The target is a thiamin pyrophosphokinase thiamin-binding domain-containing protein from Candidatus Atribacteria bacterium 4572_76, possibly just one domain of it. The site is a largely hydrophobic patch of strands bordered by loops, and the binder is a nanobody, numbered sequentially along its chain.

Target sequence: MTAFIKEPGLEMGIIEREKIFFRKIGAGLSLIPLDEKVSGVTITGCKYSLEAGSLLRYKTRGISNIIEQEKAVITVENGLLSYVLNNDISSSTIPD

Starting nanobody: EVQLVESGGGLVQAGGSLRLSCVASGISSLSPLVAWYRQPPGNERDWVATIMGELTLYADSVKGRFTVSRDNAKNTLYLQMNSLEPEDTATYYCWDILKDIWGQGTLVTVSS

Predicted complex (target, then binder):
């Protein structure tokens, strides 16, 4: 599924298996679990990497990231994950 | 079999407040991914606010004035609207994004 919200400097969408971001260096990327546990999460091309880790819906620390490479890849083995991509830092729409 | 029903709309003077409710009925409850949209007269639907798991997000035009919340025990999504302006006049809809179900809408009219 593609993004369900697209505004200037703000994109929100769903990751079922894989999401690839191209040409987004410097963008903020937040990952938000929609199931209680989302597992097998791998993050590459971002400031904080993850290899086959788990994200818990009620635990928000550590889900914020920054894209640092031309190609950033998020993969998920199990569970439903959502994302917020924000590439307009002067905007007040950045989630806290 | 699942229906979303909005309520709480009406006529209010500029500067006033309203609280909208969206009740899910039927077999299943509201999903973790739900939103409020609005459609001003003669215009397309505009995004207002989203609950995304434990995260809330707002359009710039309503940030600081509107608060989205949910009560899972009541299977209800809320939109608290403060400091209303005539530009907030619209039919307000709730959307369960994961189930792709919209409510029928509730009309909010803000007079100057």
């Amino acid at each position: 599924m593609t993004a369900f919200i697209k505004e200037p400097g703000l994109e929100m969408g769903i990751i079922e298996r894989e999401k690839i971001f191209f040409r987004k260096i410097g963008a903020g990327l937040s990952l938000i679990p929609l199931d209680e546990k989302v597992s097998g999460v791998t993050i590459t091309g971002c400031k904080y990497s993850l290899e086959a880790g788990s994200l818990l819906r009620y635990k928000t620390r550590g889900i914020s990231n920054i894209i640092e490479q031309e190609k950033a890849v998020i993969t998920v083995e199990n569970g439903l994950l959502s994302y917020v991509l924000n590439n307009d830092i002067s905007s007040s729409t950045i989630p806290d | 079999e699942v229906q979303l029903v909005e309520s709480g709309g009406g006529l209010v003077q500029a500067g006033g407040s309203l609280r909208l409710s969206c009740v899910a009925s039927g077999i299943s409850s509201l999903s973790p991914l739900v939103a409020w949209y609005r459609q001003p007269p003669g215009n397309e639907r505009d995004w207002v606010a989203t609950i995304m798991g434990e995260l809330t997000l707002y359009a710039d035009s309503v940030k600081g004035r509107f608060t989205v919340s949910r009560d899972n025990a009541k299977n209800t999504l809320y939109l608290q609207m403060n400091s209303l302006e005539p530009e907030d006049t619209a039919t307000y809809y709730c959307w369960d994004i994961l189930k792709d179900i919209w409510g029928q809408g509730t009309l909010v009219t803000v007079s100057s």

All structures and binding effects here are computed, not measured. The target's strands present F4, I5, E7, L10, M12, I14, I32, P33, S82 and V84, and its loops add M1, L34, R57, Y58 and R61. Mutations are always in the binder, and each candidate is built on and compared with the best design so far.

We begin in CDR2 with E54M+L57R. E54 contacts target Y58 and forms a salt bridge with target R57, while L57 lies against target M12, V84 and P95. The predicted binding call is a large loss. No reliable pose emerges. Removing a salt bridge and putting charge on a hydrophobic patch could each be costly.

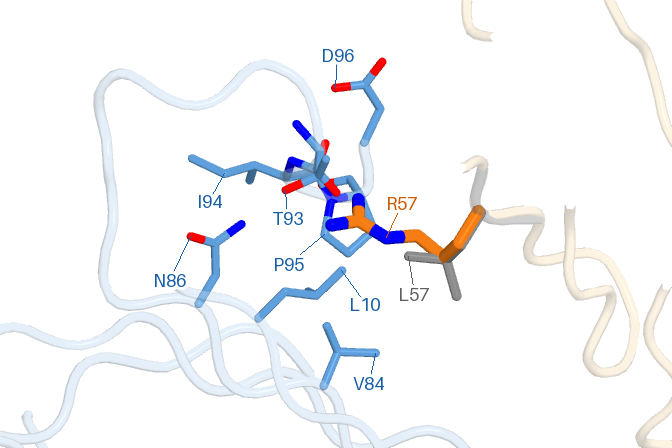
L57R overlaid on the earlier pose near target L10, V84 and P95, with the old side chain gray, the new one orange and target residues blue. Each close-up shows one of several predicted models, with close polar atoms joined by dashes; the description keeps to bonds found in a majority of the models.

In P32G+I97V, the CDR1 proline touches target L34 and R57, and the CDR3 isoleucine touches target F4. If the binder takes on this pair, its engagement will likely be impaired. The model cannot place it with confidence. Both side chains shrink, and glycine may also loosen CDR1.

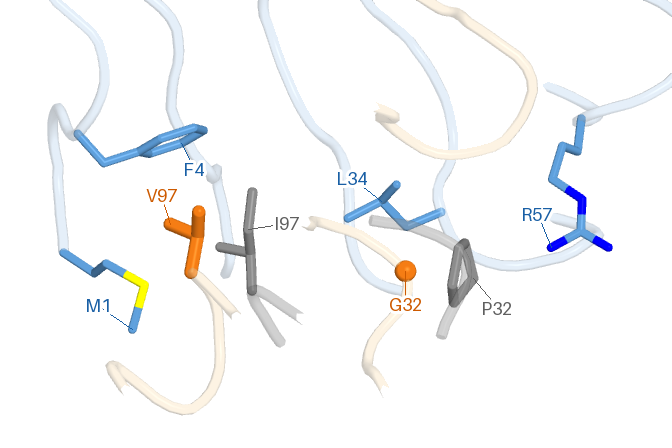
P32G+I97V with target M1, F4, L34 and R57.

Now a change is made to the binder: L33Y+I97L. L33, in CDR1, nestles among target F4, I14 and L34, and I97 shares F4. The computed outcome is a steep decline, with no dependable pose. Tyrosine may be too bulky here, though the reshaped side chain at 97 could also matter.

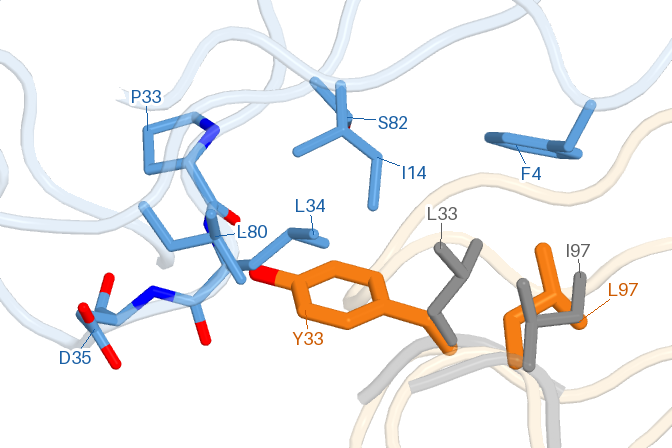
L33Y+I97L overlaid on the earlier pose near target F4, I14 and L34.

L33E+M52L alters the same leucine along with a CDR2 methionine that reaches target F4, M12, I32, S82 and V84. Provided both are present, the binder's hold is expected to loosen greatly. Its position becomes uncertain. Burying glutamate among hydrocarbons is a plausible cause, but M52L cannot be cleared.

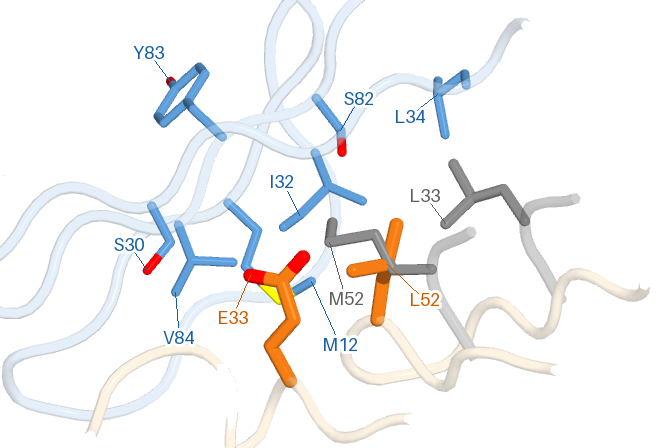
L33E+M52L with target M12, I32, L34 and V84.

P32I+G53R replaces the proline beside target L34 and R57 and a CDR2 glycine that only grazes target I32, P33, L34 and R57. Introduced into the binder, the pair gives a predicted affinity that is badly compromised. No convincing complex forms in the model, perhaps because the new arginine would approach target R57.

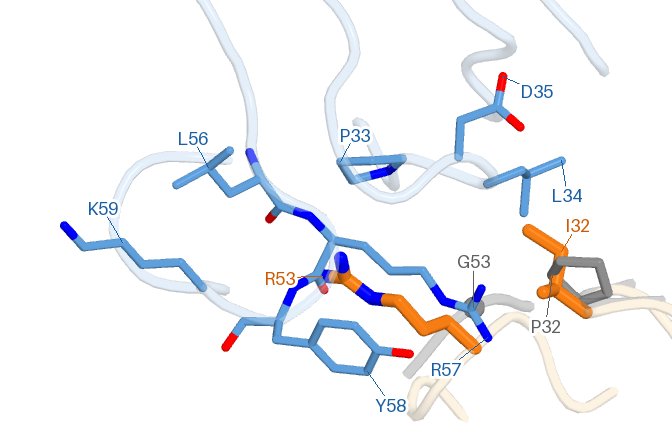
P32I+G53R overlaid on the earlier pose near target P33, L34 and R57.

G53V+L57V changes that glycine and the leucine lying against target M12, V84 and P95. Looking at this pair, the predicted verdict is favorable, and it becomes the best design so far. V53 rests against target I32 and R57, and V57 against target L10 and M12. Meanwhile P32 eases away from target L34 and R57, and M52 from target F4. Valine may fill space that glycine left empty, although the credit belongs to both mutations together.

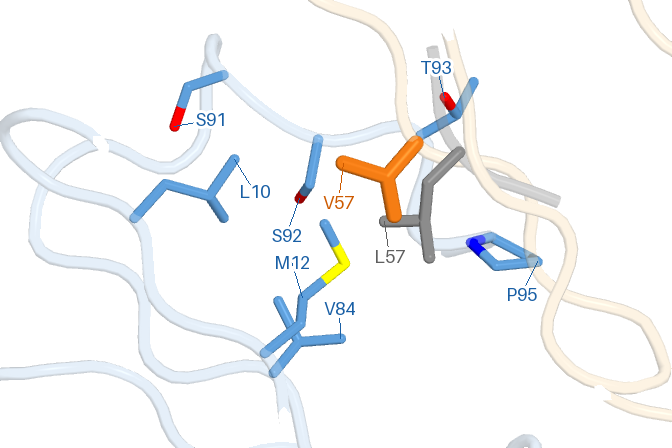
L57V with target L10, M12, V84 and P95.

M52Y comes next, at a methionine now touching target M12, I32 and V84. The computed binding call is a large loss. The pose is unresolved, and a rigid ring probably cannot fit where the flexible chain did.

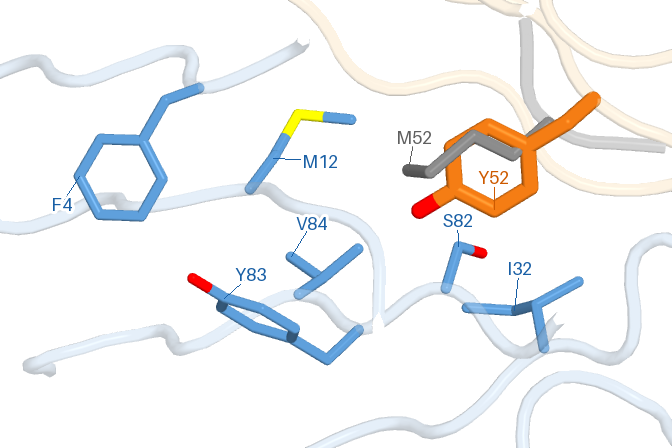
M52Y with target M12, I32 and V84.

L55S concerns a CDR2 leucine resting on target I32. If the binder takes it on, engagement will likely be severely impaired. No trustworthy pose is found. Small, polar serine presumably leaves that hydrophobic surface poorly covered.

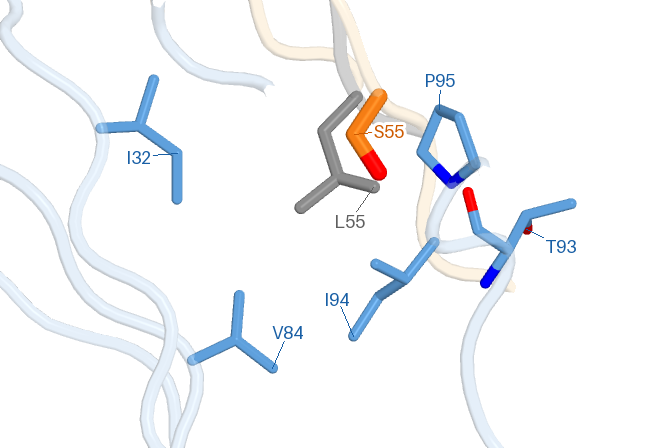
L55S overlaid on the earlier pose near target I32, V84 and P95.

The next change is M52H+I97F, where M52 meets target M12, I32 and V84, and I97 meets target F4. The predicted outcome is a sharp decline, without a settled pose. Both mutations bring rings into aliphatic positions, and either might crowd the interface.

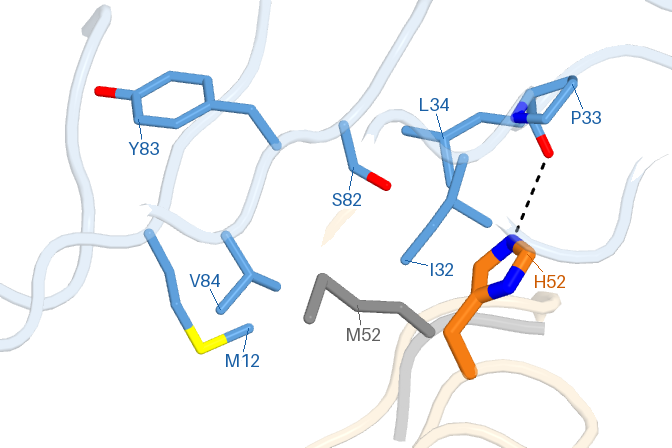
M52H with target M12, I32 and V84.

L98G removes a CDR3 side chain that touches target L34. Provided it is present, the modelled hold loosens considerably. G98 makes no lasting contact, and although P32 regains target R57, that apparently cannot replace the leucine's hydrophobic packing.

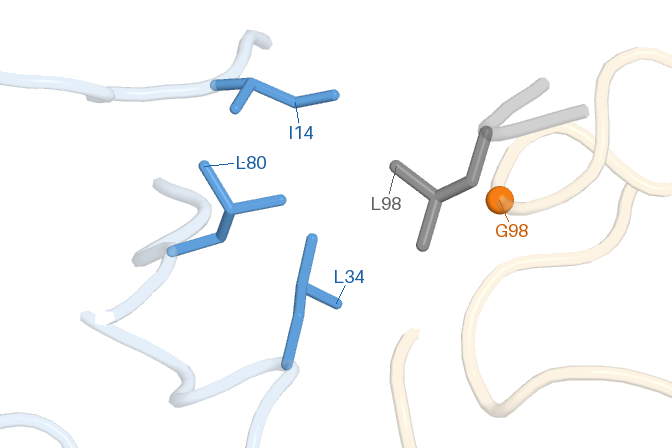
L98G with target I14, L34 and L80.

V53R replaces the valine against target I32 and R57. Introduced into the binder, it gives a computed affinity that is heavily compromised. The arginine hydrogen-bonds to the backbone of target P33 and R57 and leans on target L34 and R57, while L98 gains target L80. However, it brings positive charge close to target R57 and gives up target I32, which may outweigh these additions. More contacts need not mean a better design.

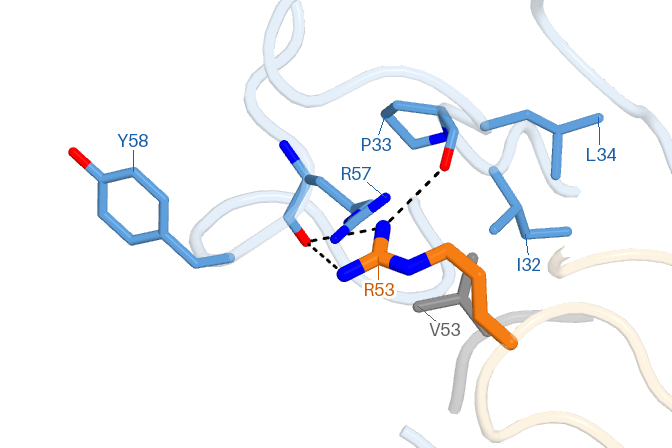
V53R with target I32, P33, L34 and R57.

T50G concerns a CDR2 threonine touching target M12. Looking at this mutation, the predicted verdict is strongly unfavorable. The binder finds no clear placement, possibly because glycine leaves a gap and makes the backbone more flexible.

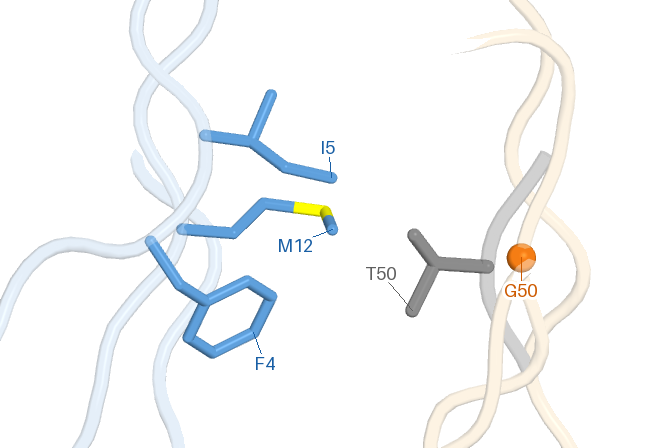
T50G with target F4, I5 and M12.

V53F+L98F changes the valine against target I32 and R57 and the leucine against target L34. The modelled binding call is a large loss. No credible pose results, and one or both rings may be too big for their places.

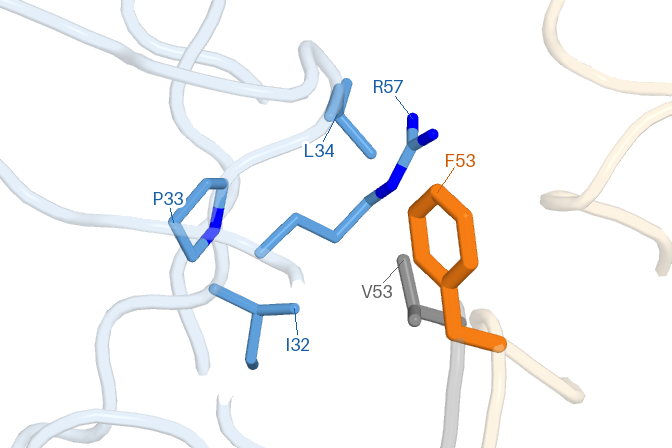
V53F with target I32, P33, L34 and R57.

In P32Y+M52I, the proline now only brushes target L34 and R57, while the methionine contacts target M12, I32 and V84. If the binder takes on this pair, its engagement will likely be enhanced, so both are carried forward. Y32 lies along target R57 and hydrogen-bonds to it, a common way for tyrosine to engage arginine. I52 keeps only target I32. This candidate alone cannot apportion the gain.

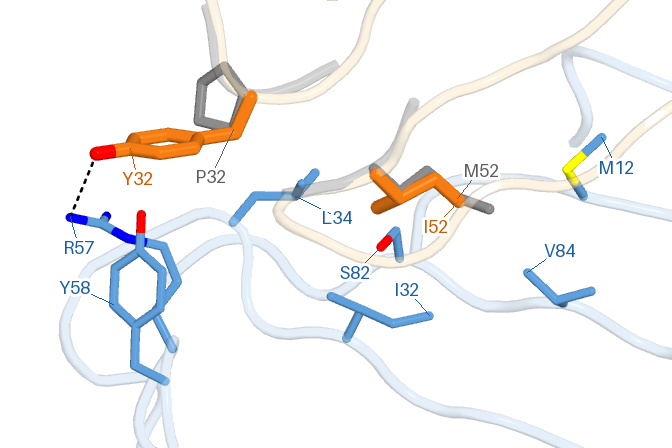
P32Y+M52I with target M12, I32, R57 and Y58.

A single change follows: I52M, which restores methionine in place of the isoleucine on target I32 and retains Y32. The predicted outcome is a decline, so I52 stays. Methionine reaches target M12, I32, S82 and V84, so the contacts do not explain the result. Perhaps the stiffer, beta-branched isoleucine shapes CDR2 better.

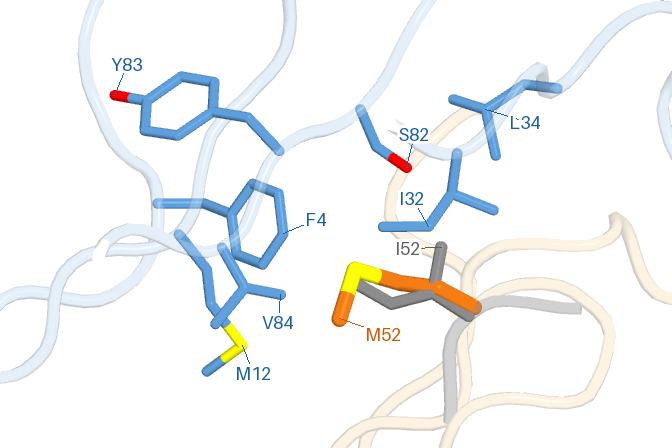
I52M with target M12, I32, S82 and V84.

T50V exchanges the hydroxyl of the threonine touching target M12 for a methyl group. Provided it is present, the hold is expected to tighten, making this the best design so far. V50 contacts target F4, I5 and M12, which suggests that a nonpolar group of similar size suits this spot. In the framework, W47 gains a hydrogen bond to target E7, though D46 comes near that same negative charge. V57 lets go of target L10.

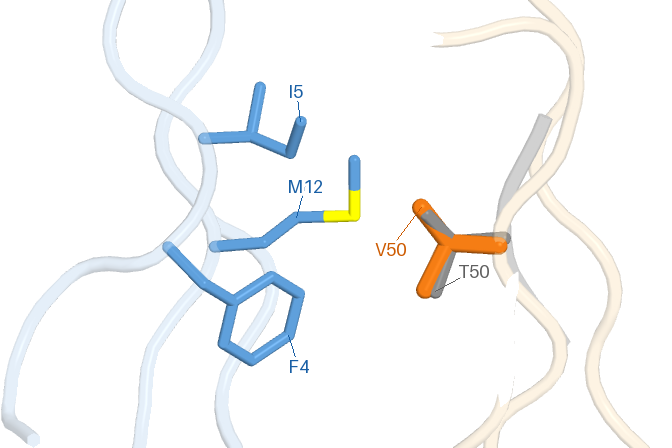
T50V with target F4, I5 and M12.

L33Y+L55N replaces the leucine among target F4, I14 and L34 and the leucine on target I32. Introduced into the binder, the pair gives a predicted affinity that is greatly compromised. The nanobody adopts a different pose: Y33 meets target M12, S82 and V84 and hydrogen-bonds to S82, while N55 moves to target F4. The two leucines probably help fix the original orientation, but their effects are not separated here.

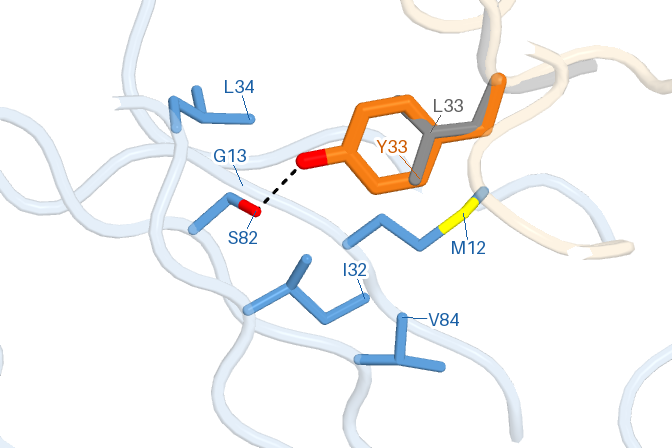
L33Y with the old binder overlaid on the new pose, near target M12, S82 and V84.

The best design overall carries P32Y+T50V+M52I+G53V+L57V. It is predicted to bind far better than the starting nanobody, and its interface is modelled with confidence.

Final sequence: EVQLVESGGGLVQAGGSLRLSCVASGISSLSYLVAWYRQPPGNERDWVAVIIVELTVYADSVKGRFTVSRDNAKNTLYLQMNSLEPEDTATYYCWDILKDIWGQGTLVTVSS

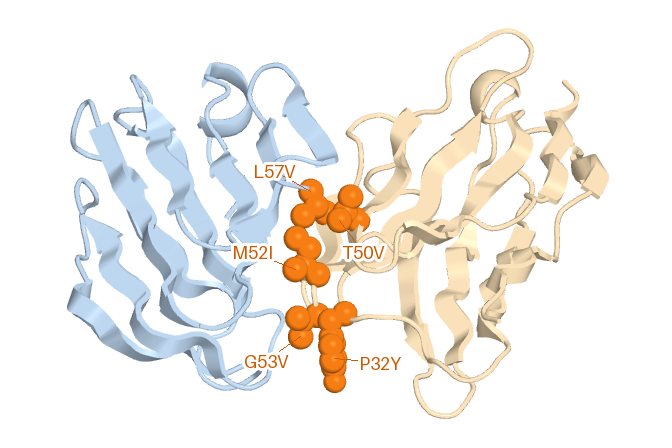
The final complex, with the target pale blue, the binder pale orange and side chains that differ from the start as orange spheres.

For this target, the predictions favor a mostly aliphatic binding surface. Binder V50 covers target F4, I5 and M12, with V57 also on M12, while binder I52, V53 and L55 gather around target I32. Binder L33 meets target F4, I14 and L34, supported by I97 on target M1 and F4 and by L98 on target L34. The evidence from single mutations favors valine at 50, isoleucine over methionine at 52, valine over arginine at 53, and keeping the leucines at 55 and 98.

Aromatic binder residues fit where they can also hydrogen-bond: Y32 at target R57, and W47 at target E7 as it spans target I5, L10 and M12. Binder E54 and V53 adjoin target Y58. The predictions argue against a ring at 52, positive charge at 53 near target R57, and cutting 50, 55 or 98 down to glycine or serine. Bulky or charged replacements at 33, 57, 97 or 98 also fare poorly, though these appear only alongside other mutations.